Engineer: How does a small helical binder cover a site where greasy side chains lie among both acidic and basic ones? The target is a bacterial RelE/ParE family toxin from a type II toxin-antitoxin system, and the binder is an 88-residue minibinder.

Target: MIMSRVFRTRSFNRSTRRSSLTDRALCRAVVEMRQGLIDADIGGGLLKKRVALPGRGKRGSARVIVATKVGRYWFFLFCYEKSARATISSVERDALQLYASEFLGMSPAQLDRAVICGELQEICHDKDG

Starting binder: MAREPIDYSEEEARRLVLDMFADLDRRFDEHGIAEAEAKLEELAEKHDLALQEARVQFDAYADIWRNRKWRARWYAEQGLDPNGRPLR

Co-folded model of the target and the binder:
Amino acid sequence: MIMSRVFRTRSFNRSTRRSSLTDRALCRAVVEMRQGLIDADIGGGLLKKRVALPGRGKRGSARVIVATKVGRYWFFLFCYEKSARATISSVERDALQLYASEFLGMSPAQLDRAVICGELQEICHDKDG
Amino acid sequence: MAREPIDYSEEEARRLVLDMFADLDRRFDEHGIAEAEAKLEELAEKHDLALQEARVQFDAYADIWRNRKWRARWYAEQGLDPNGRPLR
Repeated sequence: MIMSRVFRTRSFNRSTRRSSLTDRALCRAVVEMRQGLIDADIGGGLLKKRVALPGRGKRGSARVIVATKVGRYWFFLFCYEKSARATISSVERDALQLYASEFLGMSPAQLDRAVICGELQEICHDKDG
Repeated sequence: MAREPIDYSEEEARRLVLDMFADLDRRFDEHGIAEAEAKLEELAEKHDLALQEARVQFDAYADIWRNRKWRARWYAEQGLDPNGRPLR
């Protein structure tokens, strides 16, 4: 039995505010990444994954930046569209890595409290992903 | 004495944003964060920084500080130190 816990961060939620990105698409992305289907390992423990945007056609895709702890805990950190920029700079990656380290160092009990406190939003509560 | 031109690299841009985050410690509320955010565009322009990079850095570091403040407050309401351990 493989258990995954998936979280949206505040920064991620802010970066998706104007997009139609769904939790279902994020959960599917986690399943794919667990199978090794990753668009890029951008260093610092961060992964980049392309996720299609509903209703945008083939040109409409988002890039999500994600951190994971041994493939069992997944944190969505940031989202951007290809039309807005081509990639993440090293400056941006370093900031997001520091942000990710806040959550990667948490025990399961601390993660539960982070959800209660509103620091994280837990998603993908079933395996429909 | 003539002032040297400043050669800003990605590391120096990160350092300048972190200096603004240090000011946020003196403004423990959302009002202080909003003031720092309003200055971000001005700072980026003055130092010839890419605004998108400065904004990502600011949002990440502001969220780190906000998360730490909310977590410490939540623990304090339960009689715990900022790391969630019993007070001595």

Analyst: It has to bury the hydrophobic surface without leaving the charges short of partners. The starting design lays its third helix across the site. Every structure and outcome here is a computed prediction, with no measurement behind it. Each mutant is compared with the parent, meaning the best design so far.

Engineer: What does the binder replacement Tyr61→Asn do in the third helix?

Analyst: It comes out far behind in the prediction. The tyrosine rests against target Ala95 and Leu98, while the mutant has no reliable placement. A short polar amide is probably a poor cover for that hydrophobic patch.

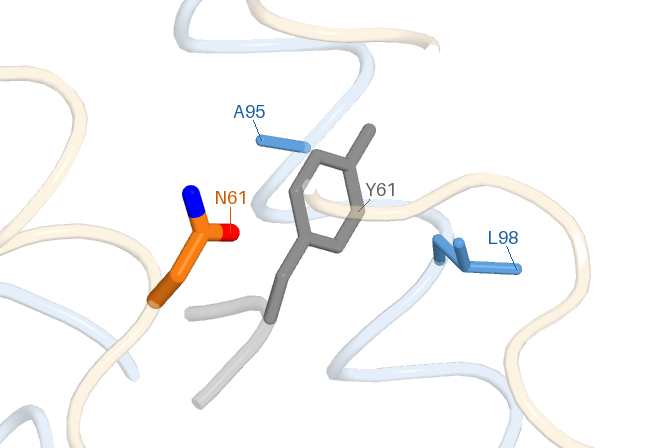
Tyr61→Asn is overlaid on the parent's pose near target Ala95 and Leu98, with the old side chain gray, the new one orange and target residues blue. Here and below, any dashes link polar atoms that lie close in one sampled model; some don't hold up in repeat predictions, and the text doesn't count them.

Engineer: And Arg71→Leu, farther along that helix?

Analyst: The prediction puts it far behind. Binder Arg71 forms salt bridges with target Glu102 and Glu119. Leucine cannot, and the mutant's pose is uncertain, suggesting that this parent depends on those charge pairs.

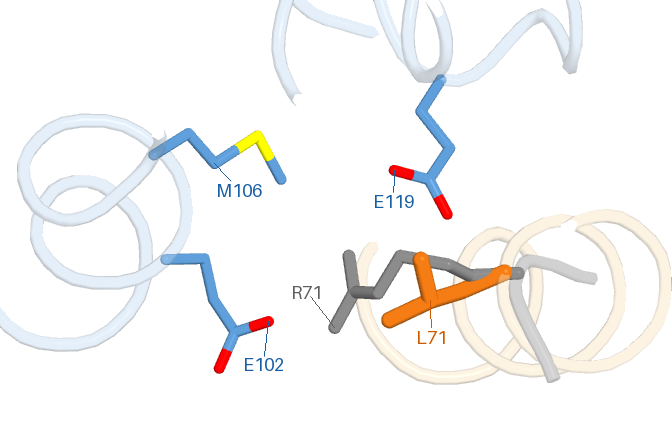
Arg71→Leu is overlaid on the parent's pose beside target Glu102, Met106 and Glu119.

Engineer: What about Arg71→Pro?

Analyst: That also falls far behind, with no dependable pose. The same charge is removed, and proline, lacking a backbone amide hydrogen, may disturb the helix too.

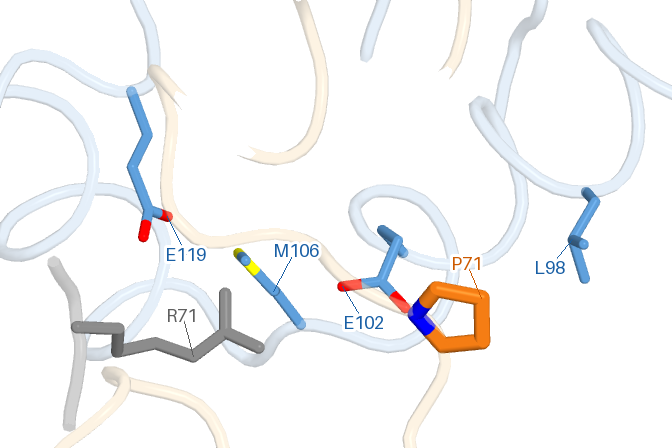
Arg71→Pro is overlaid on the parent's pose with target Leu98, Glu102, Met106 and Glu119.

Engineer: How does Glu10→Ile + Asn67→Tyr fare, in the first and third helices?

Analyst: It comes out behind. Binder Glu10 hydrogen-bonds to target Ser90 and touches Val91, whereas isoleucine keeps no stable contact. Binder Tyr67 retains asparagine's contact with target Glu119, adds a hydrogen bond to its backbone and reaches Phe103. Binder Tyr75 also bonds to target Gln110. The losses may outweigh these gains, but the two replacements cannot be separated here.

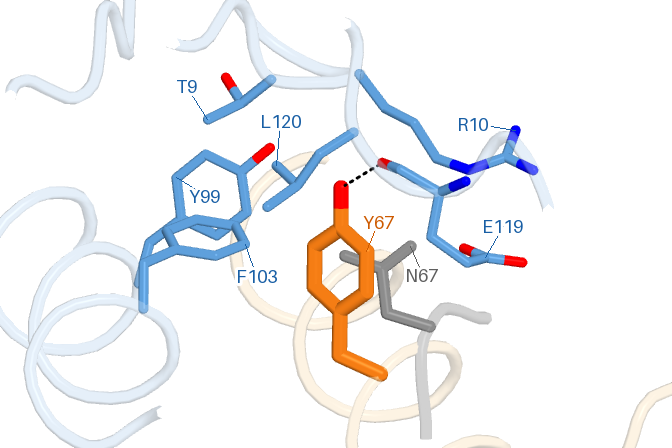
Asn67→Tyr is shown among target residues including Tyr99, Phe103 and Glu119.

Engineer: What happens with Arg71→Thr?

Analyst: This mutant lands behind the parent in the prediction, and its placement is unclear. Threonine is polar, but presumably too short and neutral to replace the bridges to target Glu102 and Glu119.

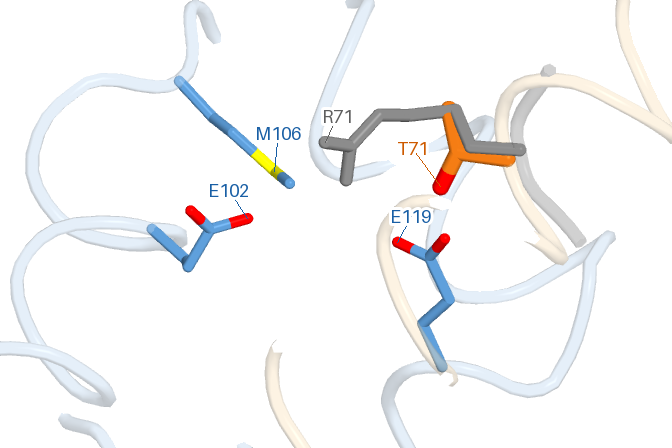
Arg71→Thr is overlaid on the parent's pose near target Glu102, Met106 and Glu119.

Engineer: And Gln57→Trp, in the third helix?

Analyst: It comes out far ahead in the prediction and becomes the parent. Glutamine lies against target Val91 and Ala95, yet tryptophan only grazes Ala95. The binder shifts: its Tyr8 gains a backbone hydrogen bond with target Ser90 and contact with Val91, and its Ala13 meets Ser90. Binder Tyr61 and Ile64 leave target Leu98. The benefit seems to come from the bulky ring reseating the binder, more than from any contact of its own.

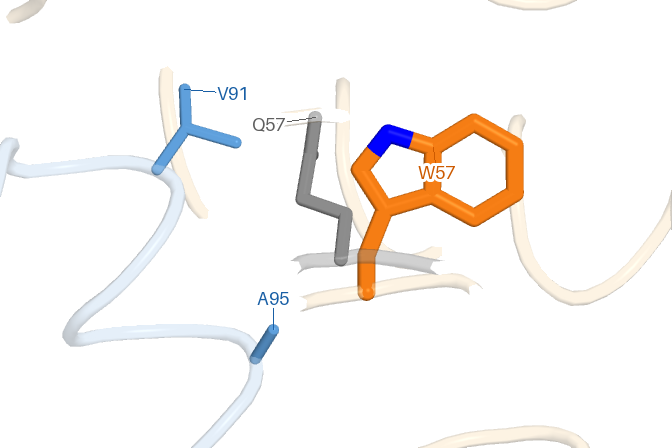
Gln57→Trp is shown with target Val91 and Ala95.

Engineer: With Trp57 carried forward, what does Asp63→Arg do in the same helix?

Analyst: It drops far behind. Binder Asp63 hydrogen-bonds to the target's Ser11 backbone and to Tyr99, against which it also rests. Arginine is longer, positive and a hydrogen-bond donor, so it probably cannot fill that acceptor's role. No trustworthy pose emerges.

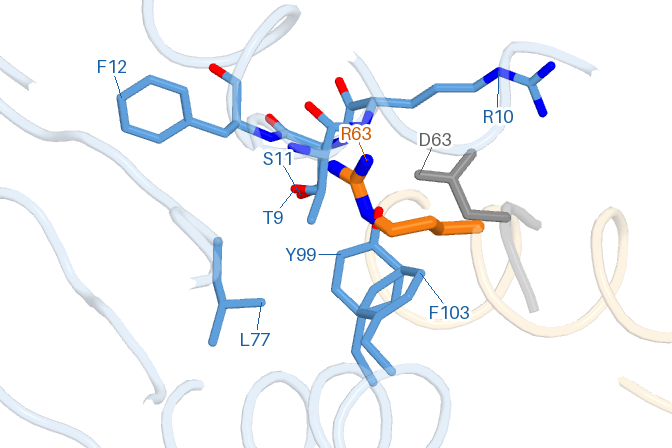
Asp63→Arg is overlaid on the parent's pose among target residues including Arg10, Ser11 and Tyr99.

Engineer: What about Ala13→Ile + Asp63→Arg?

Analyst: The pair ends up far behind, again without a reliable pose. Binder Ala13, in the first helix, sits against target Ser90 and Val91. Since Asp63→Arg alone causes a large setback, this shows only that isoleucine does not rescue it.

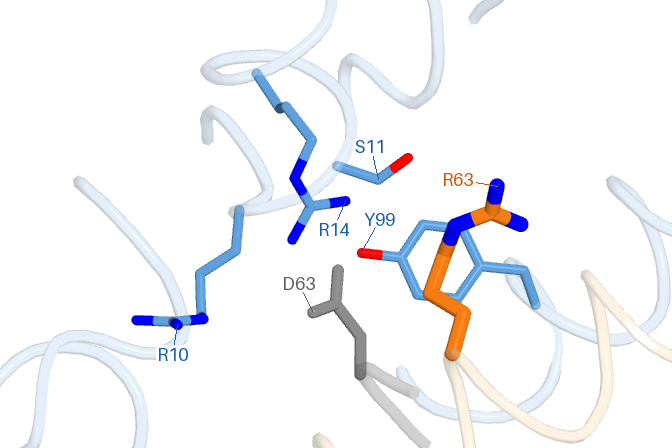
Asp63→Arg is shown with target Arg10, Ser11, Arg14 and Tyr99.

Engineer: And Asn67→Tyr by itself?

Analyst: In the prediction it is far behind. In this parent, binder Asn67 touches and hydrogen-bonds to target Glu119. The larger ring may not fit the shifted arrangement, though the mutant's pose is too uncertain to show that.

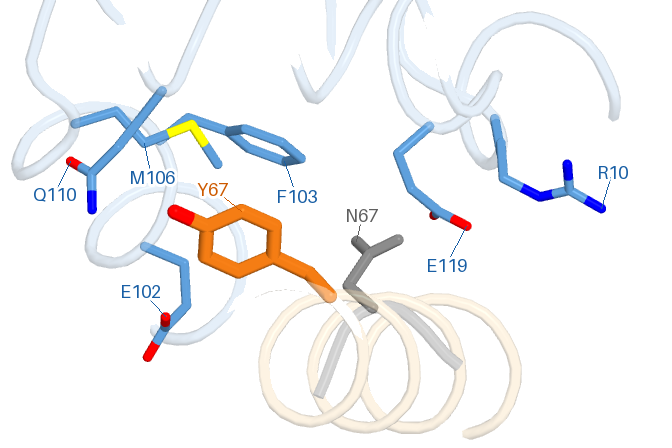
Asn67→Tyr is shown among target residues including Glu102, Phe103, Met106 and Glu119.

Engineer: How does Glu10→Arg + Trp70→Met compare?

Analyst: It comes out ahead, and both replacements join Trp57 in the parent. In the third helix, flexible Met70 keeps tryptophan's contacts with target Arg113 and Cys117 and adds Ala114. Binder Glu10 only brushes target Arg93 and Asp94, and the new arginine sits near Arg93, a like charge. Binder Asp59 and Asp63 gain hydrogen bonds to target Ser11, while binder Asn67 loses target Glu119. A closer fit by methionine is plausible, but neither replacement can take sole credit.

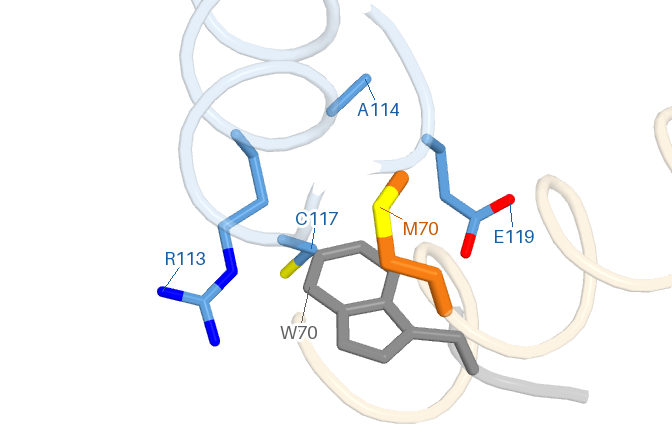
Trp70→Met is shown with target Arg113, Ala114, Cys117 and Glu119.

Engineer: What does Gln52→Arg do, early in the third helix?

Analyst: It falls behind the new parent. Glutamine lightly touches target Arg85 and Glu92, whereas arginine brings a positive charge close to Arg85. Repulsion is a likely cost, and binder Glu37 also loses its salt bridge to target Arg14.

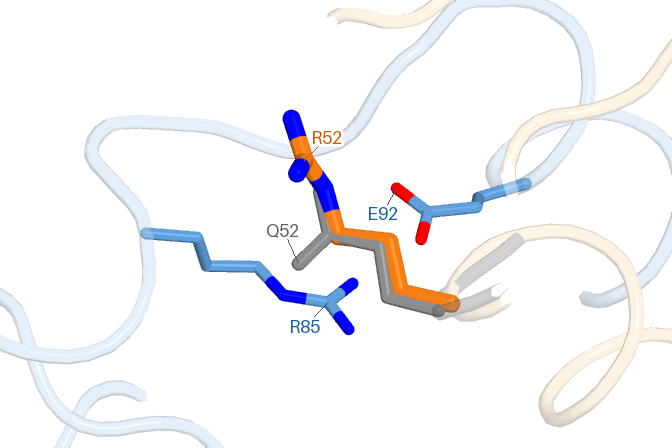
Gln52→Arg is shown with target Arg85 and Glu92.

Engineer: And Glu77→Tyr, at the other end of that helix?

Analyst: The prediction leaves it far behind. Glutamate only skims target Arg113 and tyrosine has no lasting contact, so local contacts hardly explain the size of the drop. Farther away, binder Arg14 loses its salt bridge to target Asp94 and its hydrogen bond to Gln97, which may matter despite a new backbone bond with Asp94.

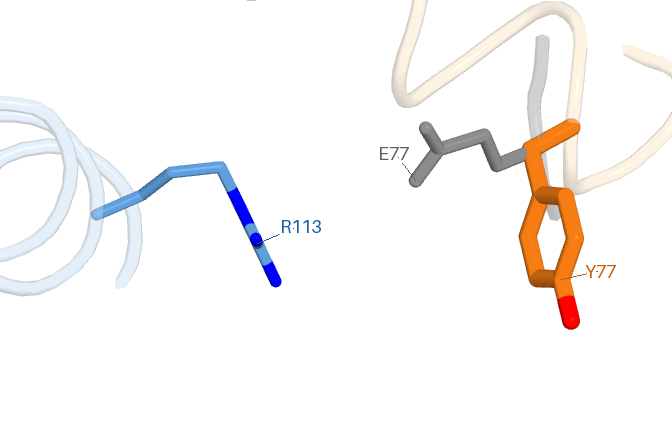
Glu77→Tyr is shown with target Arg113.

Engineer: How does Arg71→Leu fare on this parent?

Analyst: It comes out about level and is not kept. Here binder Arg71 bridges to target Glu102 and leans on Gln110, and leucine preserves the Gln110 contact. Binder Arg68 gains packing against target Glu102, as does binder Met70 against target Glu119, perhaps compensating. A replacement that is very costly in the starting design can thus be tolerated in another setting.

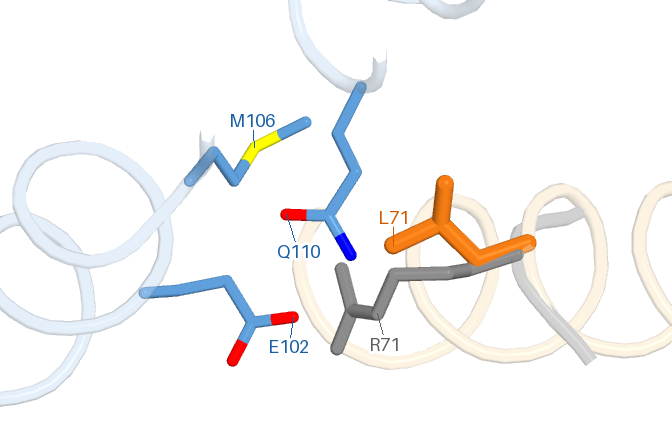
Arg71→Leu is shown with target Glu102, Met106 and Gln110.

Engineer: What about reversing a third-helix charge with Arg55→Asp?

Analyst: That comes out behind. Binder Arg55 is near target Arg14, so an acid might seem suitable, but aspartate finds no steady partner. Binder Asp59 and Asp63 lose hydrogen bonds to target Ser11, which may outweigh a new salt bridge from Asp63 to target Arg10.

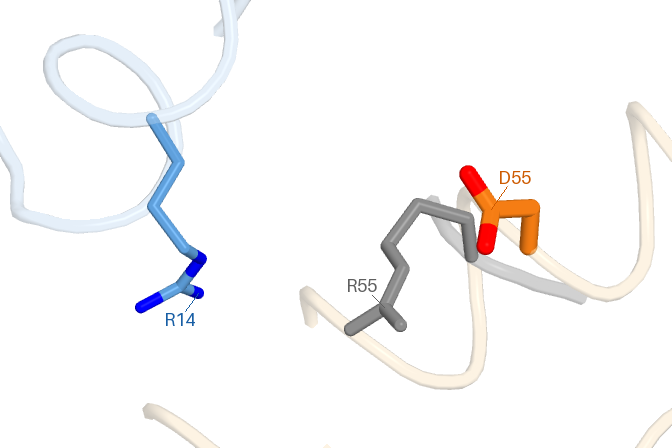
Arg55→Asp is shown with target Arg14.

Engineer: And Ile6→Asn, in the binder's opening loop?

Analyst: The prediction places it behind. Isoleucine makes only glancing contact with target Ser90, and asparagine has none that persists. Binder Tyr8 loses its backbone bond with Ser90, so isoleucine may help position the loop. Hydrogen bonds to target Gln97 and Glu102 disappear too.

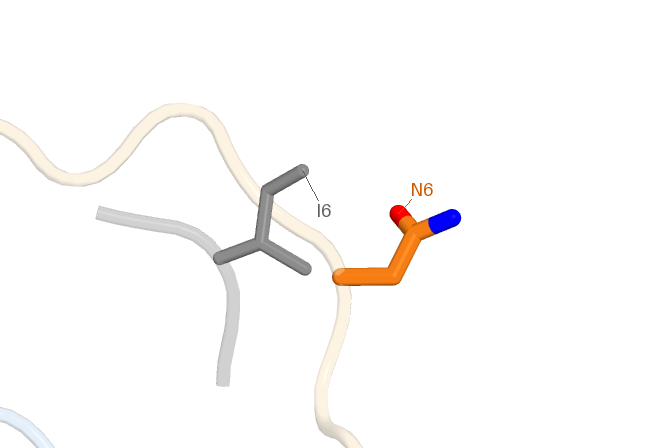
Ile6→Asn is shown with no target residue close enough to draw.

Engineer: What does Arg14→Phe do in the binder's first helix?

Analyst: It finishes far behind. The arginine forms a salt bridge with target Asp94, hydrogen-bonds to Gln97 and lies along Leu98. Phenylalanine cannot supply those polar bonds and holds no stable contact. The binder shifts, and its Tyr8 bond and Ala13 contact with target Ser90 are lost, suggesting that arginine anchors this region.

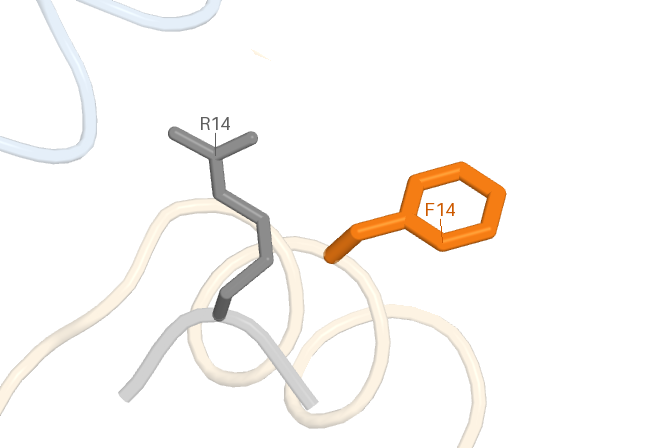
Arg14→Phe is shown with the parent overlaid on the mutant's pose and no target residue close enough to draw.

Engineer: How about Ala13→Thr + Arg55→Lys?

Analyst: Together they come out behind. Threonine keeps alanine's contacts with target Ser90 and Asp94 and adds Val91, while lysine scarcely reaches target Arg14. Binder Tyr8 loses its hold on target Ser90 and Val91. The branched threonine may crowd it out, but either replacement could be responsible.

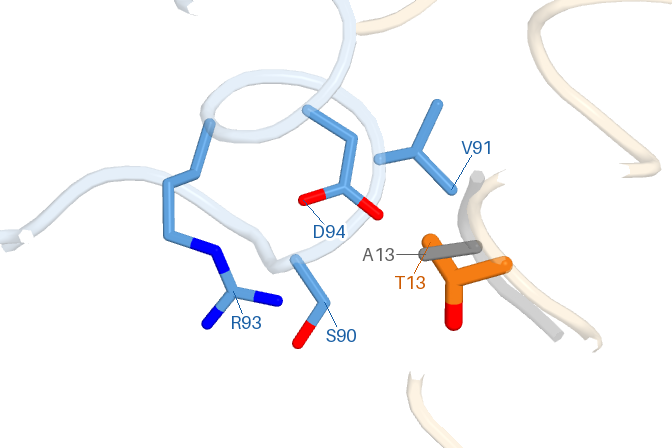
Ala13→Thr is shown with target Ser90, Val91, Arg93 and Asp94.

Engineer: And Arg66→Lys + Asn67→Ser, in the third helix?

Analyst: This mutant is far behind in the prediction. Binder Arg66 rests against target Glu119 and, despite the like charge, Arg10, whereas lysine just grazes Arg10. Binder Asn67 hydrogen-bonds to target Glu102 and touches Met106, while serine instead bonds to target Arg10 and touches Glu119. Binder Arg14 also loses its bridge to target Asp94. These mild-looking replacements suggest that reach and shape matter, though their separate effects are unknown.

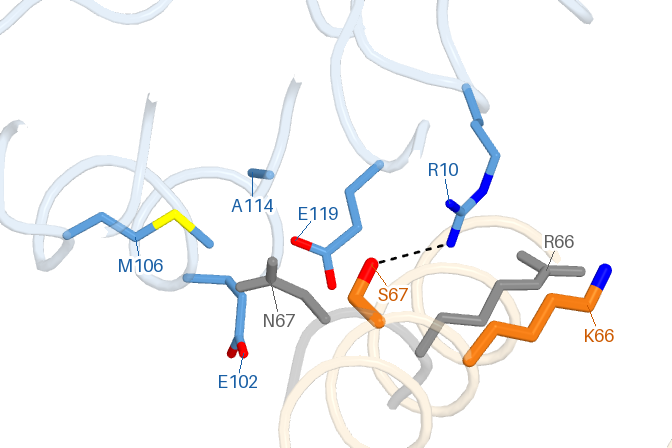
Arg66→Lys + Asn67→Ser is shown with target Arg10, Glu102, Met106, Ala114 and Glu119.

Engineer: Which design is best overall?

Analyst: The one carrying Glu10→Arg + Gln57→Trp + Trp70→Met. It comes out far ahead of the starting design, with a confidently predicted interface.

Its sequence: MAREPIDYSREEARRLVLDMFADLDRRFDEHGIAEAEAKLEELAEKHDLALQEARVWFDAYADIWRNRKMRARWYAEQGLDPNGRPLR

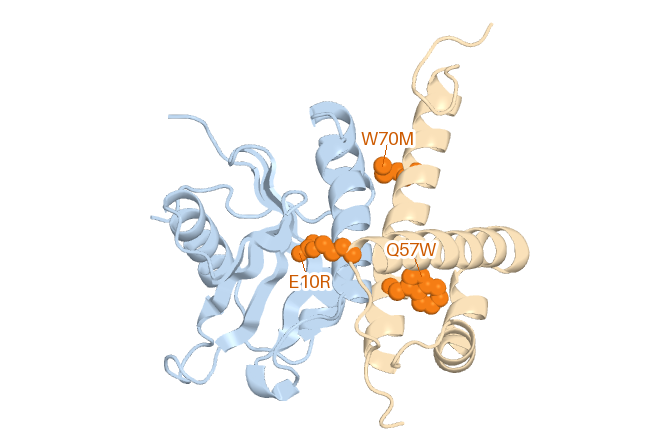
The whole final complex shows the target in pale blue and the binder in pale orange, with the side chains from Glu10→Arg + Gln57→Trp + Trp70→Met as orange spheres.

Engineer: So what does this target want from a binder?

Analyst: The predictions favor a hydrophobic center bordered by well-placed polar groups. Binder Val17, Leu18 and Phe21 together cover target Val91, Ala95 and Leu98. Binder Val56 meets target Phe78 and Leu96, and binder Ala60 and Ile64 cover target Tyr99. Tryptophan is favored at binder position 57, apparently for the pose it produces. Methionine at 70, favored together with arginine at 10, joins binder Trp74 against target Arg113.

Among the polar positions, the predictions favor binder Arg14 facing target Asp94 and Gln97, binder Asp63 accepting hydrogen bonds from target Ser11 and Tyr99, and the binder's Arg66 and Asn67 kept together. Binder Arg68 and Arg71 pair with target Glu102, although leucine does about as well at 71 in the final design.

They disfavor arginine at binder positions 52 and 63, aspartate at 55, the tested aromatic rings at 14, 67 and 77, and, in the starting design, asparagine at 61. Changes that cost the binder its Tyr8 backbone bond or its Arg14 salt bridge repeatedly come out behind, so the predictions favor replacements that leave those contacts intact, even when made far from them.